# Antibody replacements against a rhodanese domain-containing protein

The target, from a Bacteroidota rhodanese domain-containing protein: MKFISPKELKALIDSKTDFILIDTREPEKYEACHISGAVSMPQLQLPSMLNKIDPKKKIIIYCIYGIKSEQVYIYLKDKLKIKDLSILEGGIYQYAMEIDQGMAV

The starting antibody Fv: VH: EVQLVQSGAEVKKPGSSVKVSCKASGGTAIFYLDSWVRQAPGQGLEWMGAITATAGYTNYAQKFQGRVTITADESTSTAYMELSSLRSEDTAVYYCAREEFFSDHFAYWGQGTLVTVSS VL: NFMLTQPHSVSESPGKTVTISCTRSSGSIYRNYYQWYQQRPGSAPTTVIYENDERASGVPDRFSGSIDSSSNSASLTISGLKTEDEADYYCQSYDKSVRGYVFGGGTKLTVL

Here is the predicted structure of the unmutated complex.
Amino acid sequence: MKFISPKELKALIDSKTDFILIDTREPEKYEACHISGAVSMPQLQLPSMLNKIDPKKKIIIYCIYGIKSEQVYIYLKDKLKIKDLSILEGGIYQYAMEIDQGMAV
Amino acid sequence: EVQLVQSGAEVKKPGSSVKVSCKASGGTAIFYLDSWVRQAPGQGLEWMGAITATAGYTNYAQKFQGRVTITADESTSTAYMELSSLRSEDTAVYYCAREEFFSDHFAYWGQGTLVTVSS
Amino acid sequence: NFMLTQPHSVSESPGKTVTISCTRSSGSIYRNYYQWYQQRPGSAPTTVIYENDERASGVPDRFSGSIDSSSNSASLTISGLKTEDEADYYCQSYDKSVRGYVFGGGTKLTVL
């Protein structure tokens, strides 16, 4: 199971690295605030959204605290042959605390 | 709704093994985690380990590592827990419990299986 | 790698409110999820609260859950206490360091 820190994610965003950032929280939380460039793919809808995920891309998933993302990670690895999948350590909450304190998480 | 039905009570001698089954029926989810939790007489709940379906990943509590084996047979919708080198302190009710991927908790519990280890 | 400590027993009269605590021994209560299970004598446990404050299906709204950073604890609160609420109650959380679950020692609720 592979993790990425908030600082590492910020560096990827700032360098405009080609990757997919997936927000697995409820749609209402995504609409209220989300990490720049994140795509909304709520955990409950993931089975119907698998065809929207390119497994050849670098993919980073996040939830609120980084706990629920562990099951999402196992699920996506089982259903898709993703080469480069990572979990944002501490979720959007840790990212807001360390990187963007203006986020209303 | 999912029902978890466990195999019947067992009486075992010290040093032997026991294998408890847990058969799921009803609206079975595509992705789930089956845990095994035991409760000695008059004691609290103790997590032993789990298997994540359909991936087949297992995690065991350190206390049981080397003595417990958790498996699943998807064709029969049945999970199994085997505990080896039984001791009298392994006398307990053994529960299977299911966390569905989208439920975020142990939504379903089996009825429990009493395993008695006596000489 | 942490323990969850609950009071051994609590008691309260019908119609009153009771709170059962669940104190985490190390690391922050914050950024973690806490579940509560009810177990009546001779029965399997059933879920009452998950993810700190979400009620399981069929659980009355007089059951509520919360967490508190200052005491480093989770709490189960039962208002309008009924005799059928008499049971053992267990808190539970996930231990990310070993990818396993930790249960509290349990609390016997007596409704007098």

The site centres on a target helix bearing nonpolar Ile67 and Ile74, polar Gln71, aromatic Tyr75 and charged Lys68, Glu70 and Asp78. Gln43, Leu44 and the loop residue Tyr65 lie nearby. Antibody residues are marked HC (heavy chain) or LC (light chain) and numbered sequentially along each chain; unmarked residues are the target's.

Every structure and effect described here is computed, not measured.

## CDR-H3 and the aromatic contacts

Problem: What does adding a hydroxyl with HC p.Phe102Tyr do?

Solution: It is predicted to be harmless, and the start remains the running best. The phenylalanine rests against Gln43, Leu44 and Pro47. In a shifted pose, tyrosine meets Arg25, Glu26 and Leu44 and hydrogen-bonds to the Leu44 backbone. HC Glu99 gains a salt bridge to Lys68 while CDR-H2 loses Asp78, so gains and losses may cancel.

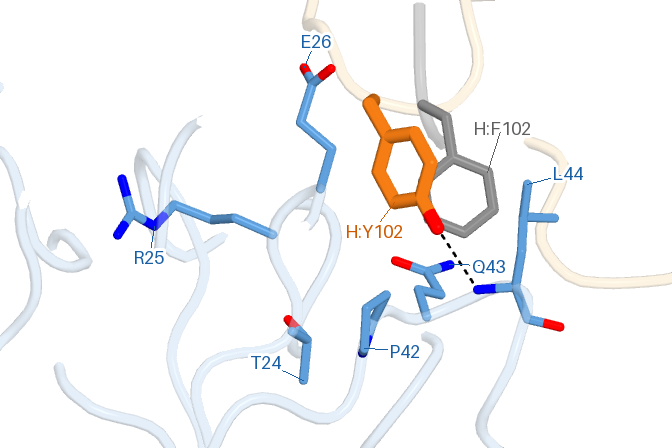
HC p.Phe102Tyr near Arg25, Glu26 and Leu44, with the old binder laid onto the new pose (old side chain gray, new orange, target blue). These views use one predicted model apiece and draw its polar contacts as dashes; the text goes by what most predictions agree on, which may be fewer bonds.

Problem: How do HC p.Ile30Leu, HC p.Phe101Tyr and LC p.Tyr33Ala fare together?

Solution: This candidate is a far poorer predicted binder. Beforehand, HC Ile30 has no steady contact, HC Phe101 lies against Gln43, Gln71, Val72 and Tyr75, and LC Tyr33 covers Tyr65, Ile67 and Lys68. Losing that last ring is a plausible cause, but the new complex cannot be placed reliably and no replacement is isolated.

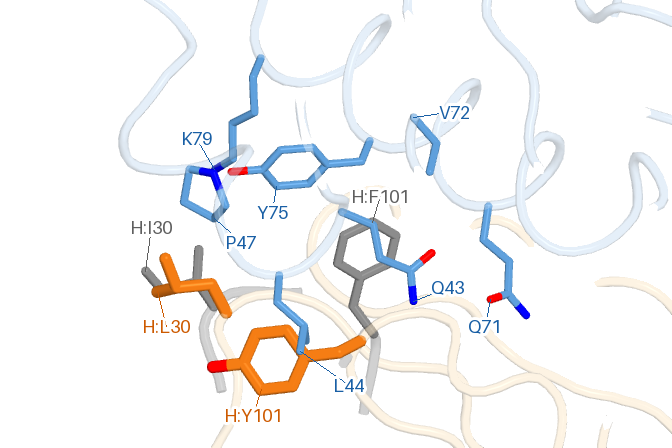
HC p.Phe101Tyr and HC p.Ile30Leu with Gln43, Leu44, Gln71 and Tyr75.

## Around the target's charged residues

Problem: Can leucine stand in for a CDR-L3 tyrosine, as in LC p.Tyr94Leu?

Solution: The replacement is predicted to diminish binding. Tyrosine leans on Glu70 and hydrogen-bonds to it, whereas leucine has no hydroxyl and only grazes Ile67. LC Lys96 also loses its bonds to Glu70 and the Gly66 backbone. A new salt bridge from LC Arg99 to Glu70 apparently does not compensate.

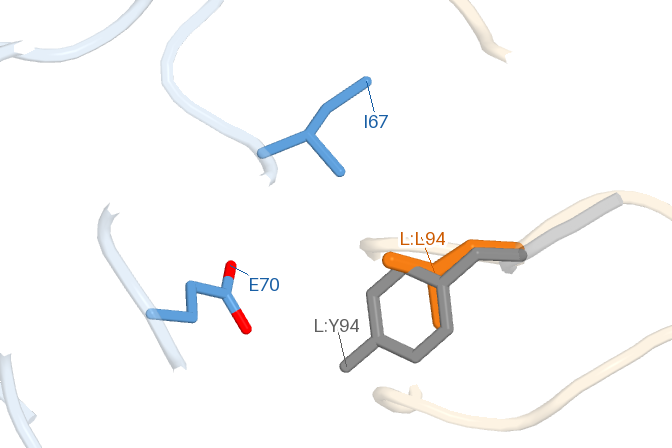
LC p.Tyr94Leu beside Ile67 and Glu70.

Problem: What follows from HC p.Ala55His with LC p.Arg99Val?

Solution: The pair is predicted to be very harmful. HC Ala55 in CDR-H2 sits against Asp78, and LC Arg99 against Met1. Histidine might crowd the helix, or valine might lack the reach and charge of arginine. With no dependable pose, neither can be singled out.

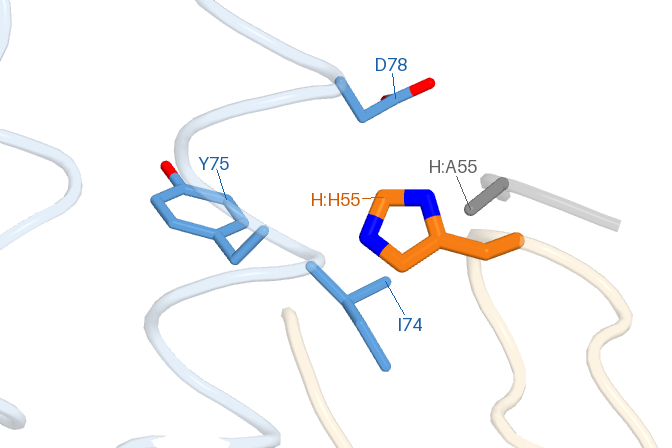
HC p.Ala55His near Ile74, Tyr75 and Asp78.

Problem: What happens when LC p.Glu51Gln removes a charge from CDR-L2?

Solution: Predicted binding diminishes sharply. Glutamate forms a salt bridge with Lys68, and the glutamine candidate has no trustworthy pose. Since the side chains are similar in size, the missing negative charge is the likely cause.

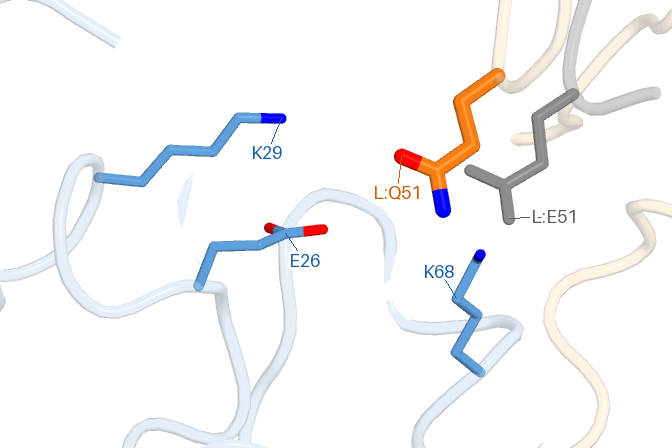
LC p.Glu51Gln with Glu26, Lys29 and Lys68.

## CDR-L1 and the heavy-chain loops

Problem: How does LC p.Tyr30Leu, in CDR-L1, compare with the running best?

Solution: It is a much poorer predicted binder. The tyrosine has no steady target contact and the leucine candidate cannot be positioned with confidence, so contacts do not explain this result.

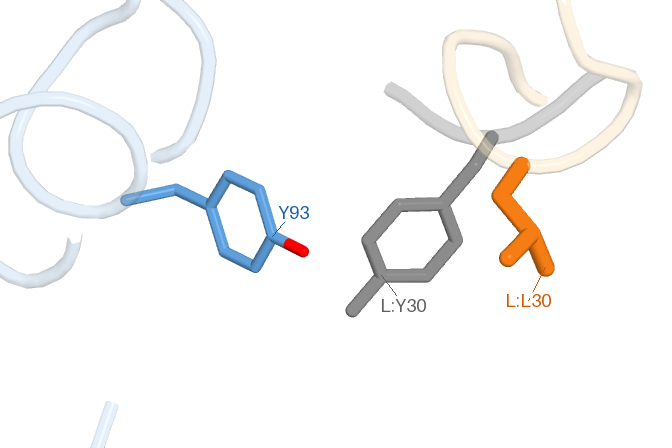
LC p.Tyr30Leu near Tyr93.

Problem: What if HC p.Thr54Tyr adds a ring while HC p.Phe101Ser removes one?

Solution: The combination is predicted to be harmful. HC Tyr54 keeps threonine's hydrogen bond to Asp78 and adds packing against Ile74, Tyr75 and Asp78. HC Ser101, however, gives up phenylalanine's broad contact and backbone bond to Gln43, merely brushing Gln43 and Lys68. The pose shifts, and either replacement could be responsible.

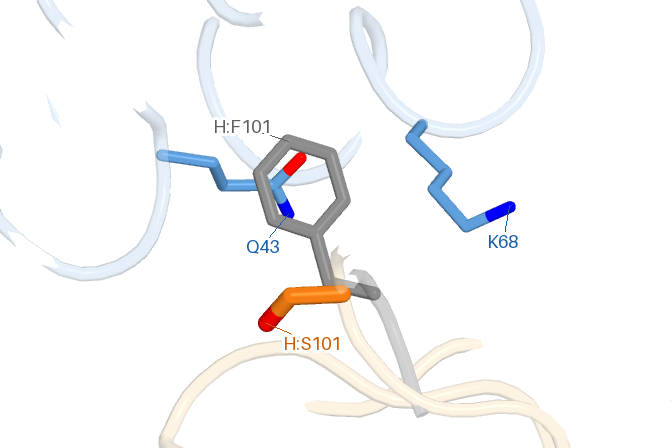
HC p.Phe101Ser near Gln43 and Lys68, with the old binder laid onto the new pose.

Problem: What does removing a side chain with LC p.Arg31Gly do?

Solution: It is predicted to boost binding greatly, and this candidate becomes the running best. Arginine lies against Tyr65 and Tyr93 and hydrogen-bonds to Gln94, while glycine hardly reaches the target. Yet LC Asn32 now meets Ile67, LC Lys96 moves its hydrogen bond from the Gly66 backbone to that of Tyr65, and HC Thr52 bonds to Gln71, although HC Phe101 leaves Val72 and Tyr75. Less bulk or greater backbone freedom may let the antibody seat better.

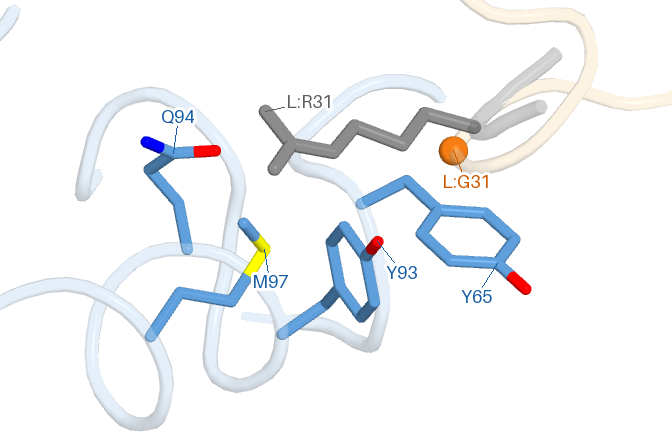
LC p.Arg31Gly with Tyr65, Tyr93 and Gln94.

Problem: With LC Gly31 carried forward, what do HC p.Phe31Tyr, HC p.Phe101Ile and LC p.Asn32Ser do?

Solution: Predicted binding stays about level, so they are not kept. In CDR-H1, HC Tyr31 retains Tyr75 but trades Gln71 and Ile74 for Lys79 and a hydrogen bond to Asp78. HC Ile101 preserves the Gln71 contact and the backbone bond to Gln43, neither of which needs a ring. LC Ser32 has only a faint version of asparagine's contact with Ile67.

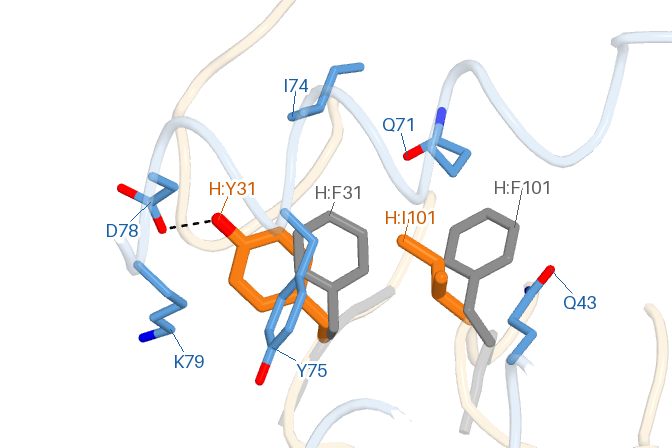
HC p.Phe31Tyr and HC p.Phe101Ile with Gln43, Gln71, Tyr75 and Asp78.

Problem: How does HC p.Asp104Val fare alongside LC p.Tyr30Leu?

Solution: The pair is predicted to be helpful and joins the running best. HC Asp104, originally salt-bridged to Lys68, by now only skims Leu44. Valine lies against Lys68, plausibly along its hydrocarbon stem, and HC Phe102 moves from Pro47 to Gln71 and Val72. LC position 30 just brushes Tyr93 with either residue. The leucine predicted to be so harmful in the starting design is thus accommodated in this setting.

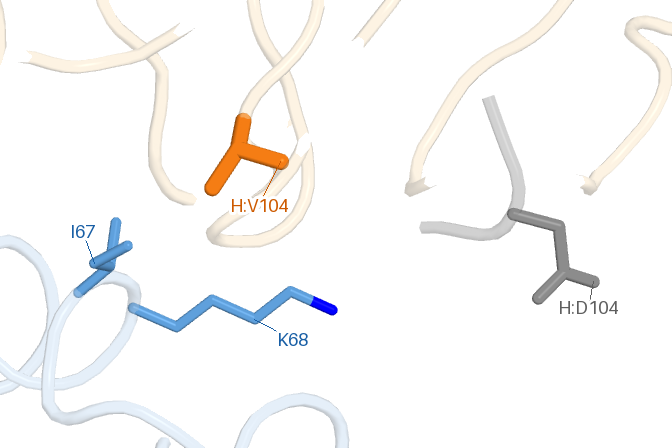
HC p.Asp104Val near Ile67 and Lys68, with the old binder laid onto the new pose.

Problem: What comes of HC p.Phe102Met, LC p.Gly31Arg and LC p.Tyr33Trp?

Solution: They make a poorer predicted binder. Methionine keeps Gln43 but loses the ring's contacts with Gln71, Val72 and Tyr75. Arginine presses on Tyr65, Tyr93 and Met97 where glycine scarcely touches, and tryptophan adds Ile64 to tyrosine's contacts. The earlier result at LC position 31 makes arginine a suspect, though its share is not isolated here.

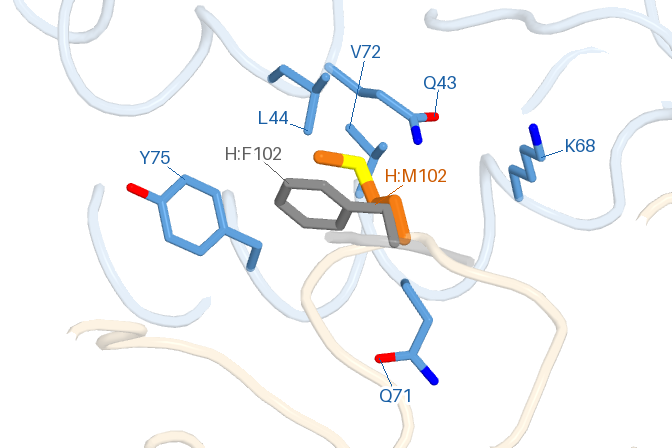
HC p.Phe102Met with Gln43, Gln71, Val72 and Tyr75.

Problem: What is the effect of HC p.Phe31Ile, HC p.Thr54Ser and HC p.Glu99Ile?

Solution: The set is predicted to be harmless, leaving the running best unchanged. HC Ile31 holds Tyr75 but not Gln71 or Ile74. HC position 54 stays marginal near Asp78, and HC position 99 has no steady contact either way. HC Phe101 gains Gln71, Val72 and Tyr75 as HC Phe102 loses Gln43 and Gln71, suggesting that packing is simply redistributed.

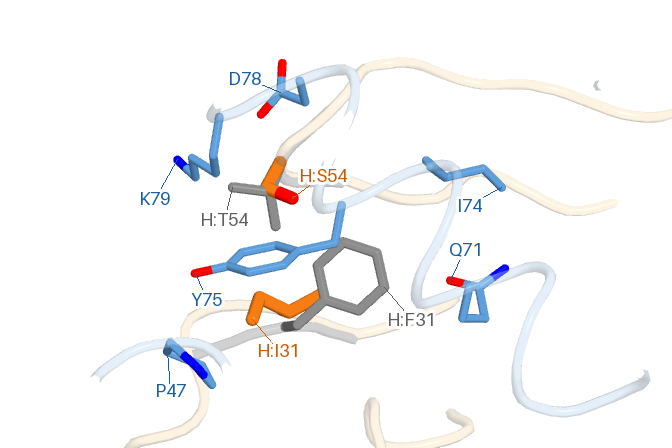
HC p.Phe31Ile and HC p.Thr54Ser near Ile74, Tyr75 and Asp78.

Problem: How do HC p.Thr52Val, HC p.Glu99Ile and HC p.Phe101Asn perform?

Solution: This candidate is a better predicted binder and becomes the running best. Valine, like threonine, contacts Ile74, and may suit that nonpolar partner better. HC Ile99 grazes Gln71, replacing a charge with no steady target partner. HC Asn101 keeps Leu44 without the backbone bond to Gln43, and HC Ile30 gains Leu44. The credit belongs to the group.

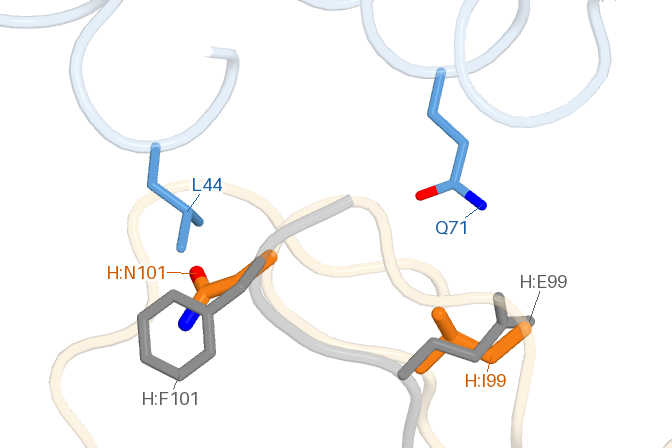
HC p.Phe101Asn and HC p.Glu99Ile with Leu44 and Gln71.

## Around CDR-L3 and CDR-H2

Problem: What do LC p.Arg99Lys and LC p.Tyr101Phe change?

Solution: Predicted binding is about the same, and neither is retained. Arginine rests on Met1 and Glu70, while lysine contacts Met1 and Phe3 and forms a salt bridge with Glu70. Phenylalanine loses only tyrosine's glancing touch on Gln71. Preserving both charge and ring may explain the tolerance.

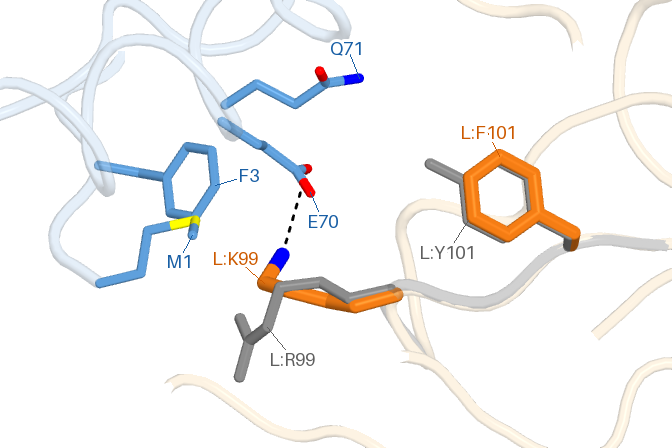
LC p.Arg99Lys and LC p.Tyr101Phe with Met1, Phe3, Glu70 and Gln71.

Problem: Where do HC p.Thr54Ser, HC p.Val104Thr and LC p.Lys96Gln leave the design?

Solution: They are predicted to be harmless, and the running best stands. HC position 54 still skims Asp78, and threonine, shaped much like valine, keeps the Lys68 contact. Glutamine stays against Ile67, exchanging lysine's bond to the Tyr65 backbone for hydrogen bonds to Glu70 and the Gly66 backbone.

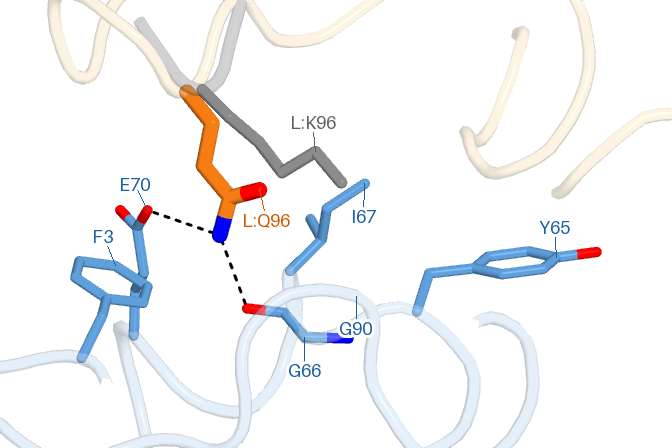
LC p.Lys96Gln with Tyr65, Gly66, Ile67 and Glu70.

Problem: What happens when HC p.Tyr57Asn shortens a CDR-H2 side chain?

Solution: Predicted binding hardly changes, and the replacement is not kept. Both residues lie against Ile74, so this contact does not appear to need a ring.

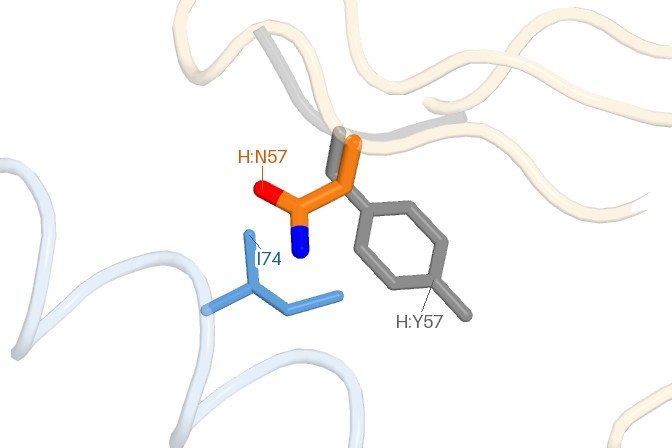
HC p.Tyr57Asn beside Ile74.

## The whole interface

The overall best carries HC p.Thr52Val, HC p.Glu99Ile, HC p.Phe101Asn, HC p.Asp104Val, LC p.Tyr30Leu and LC p.Arg31Gly. It is a far better predicted binder than the start, with a confidently modelled interface.

Its sequence: VH: EVQLVQSGAEVKKPGSSVKVSCKASGGTAIFYLDSWVRQAPGQGLEWMGAIVATAGYTNYAQKFQGRVTITADESTSTAYMELSSLRSEDTAVYYCARIENFSVHFAYWGQGTLVTVSS VL: NFMLTQPHSVSESPGKTVTISCTRSSGSILGNYYQWYQQRPGSAPTTVIYENDERASGVPDRFSGSIDSSSNSASLTISGLKTEDEADYYCQSYDKSVRGYVFGGGTKLTVL

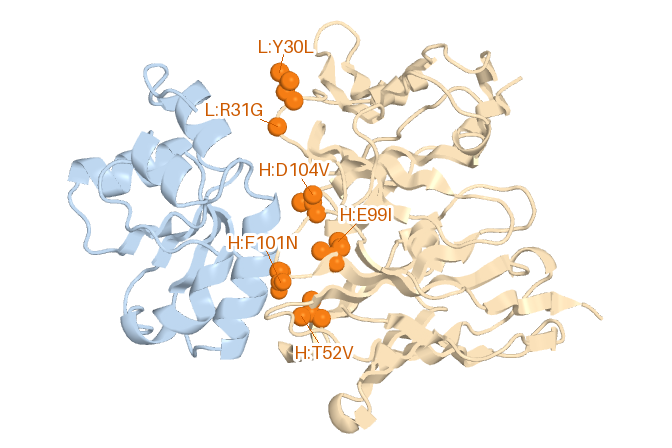
The final complex, with the target pale blue, the binder pale orange and side chains that differ from the start as orange spheres.

On the light chain, the predictions favor an acid at LC position 51 facing Lys68, a hydrogen-bonding tyrosine at LC position 94 facing Glu70, and glycine at LC position 31. LC Tyr33 covers Tyr65, Ile67 and Lys68, though it is replaced only in combinations. Long polar side chains suit LC positions 96 and 99.

On the heavy chain, they favor largely nonpolar packing: HC Phe31 and HC Phe102 around Gln71 and Tyr75, HC Val52 on Ile74, and valine or threonine at HC position 104 against Lys68. HC positions 57 and 101 can do without a ring in suitable surroundings.

The predictions argue against neutralizing LC Glu51, putting leucine at LC position 94 or restoring LC Arg31. Less certainly, they discourage LC Ala33, LC Val99 and HC His55, each seen only with other replacements. As LC Leu30 shows, a residue's predicted effect needs to be judged again when its surroundings change.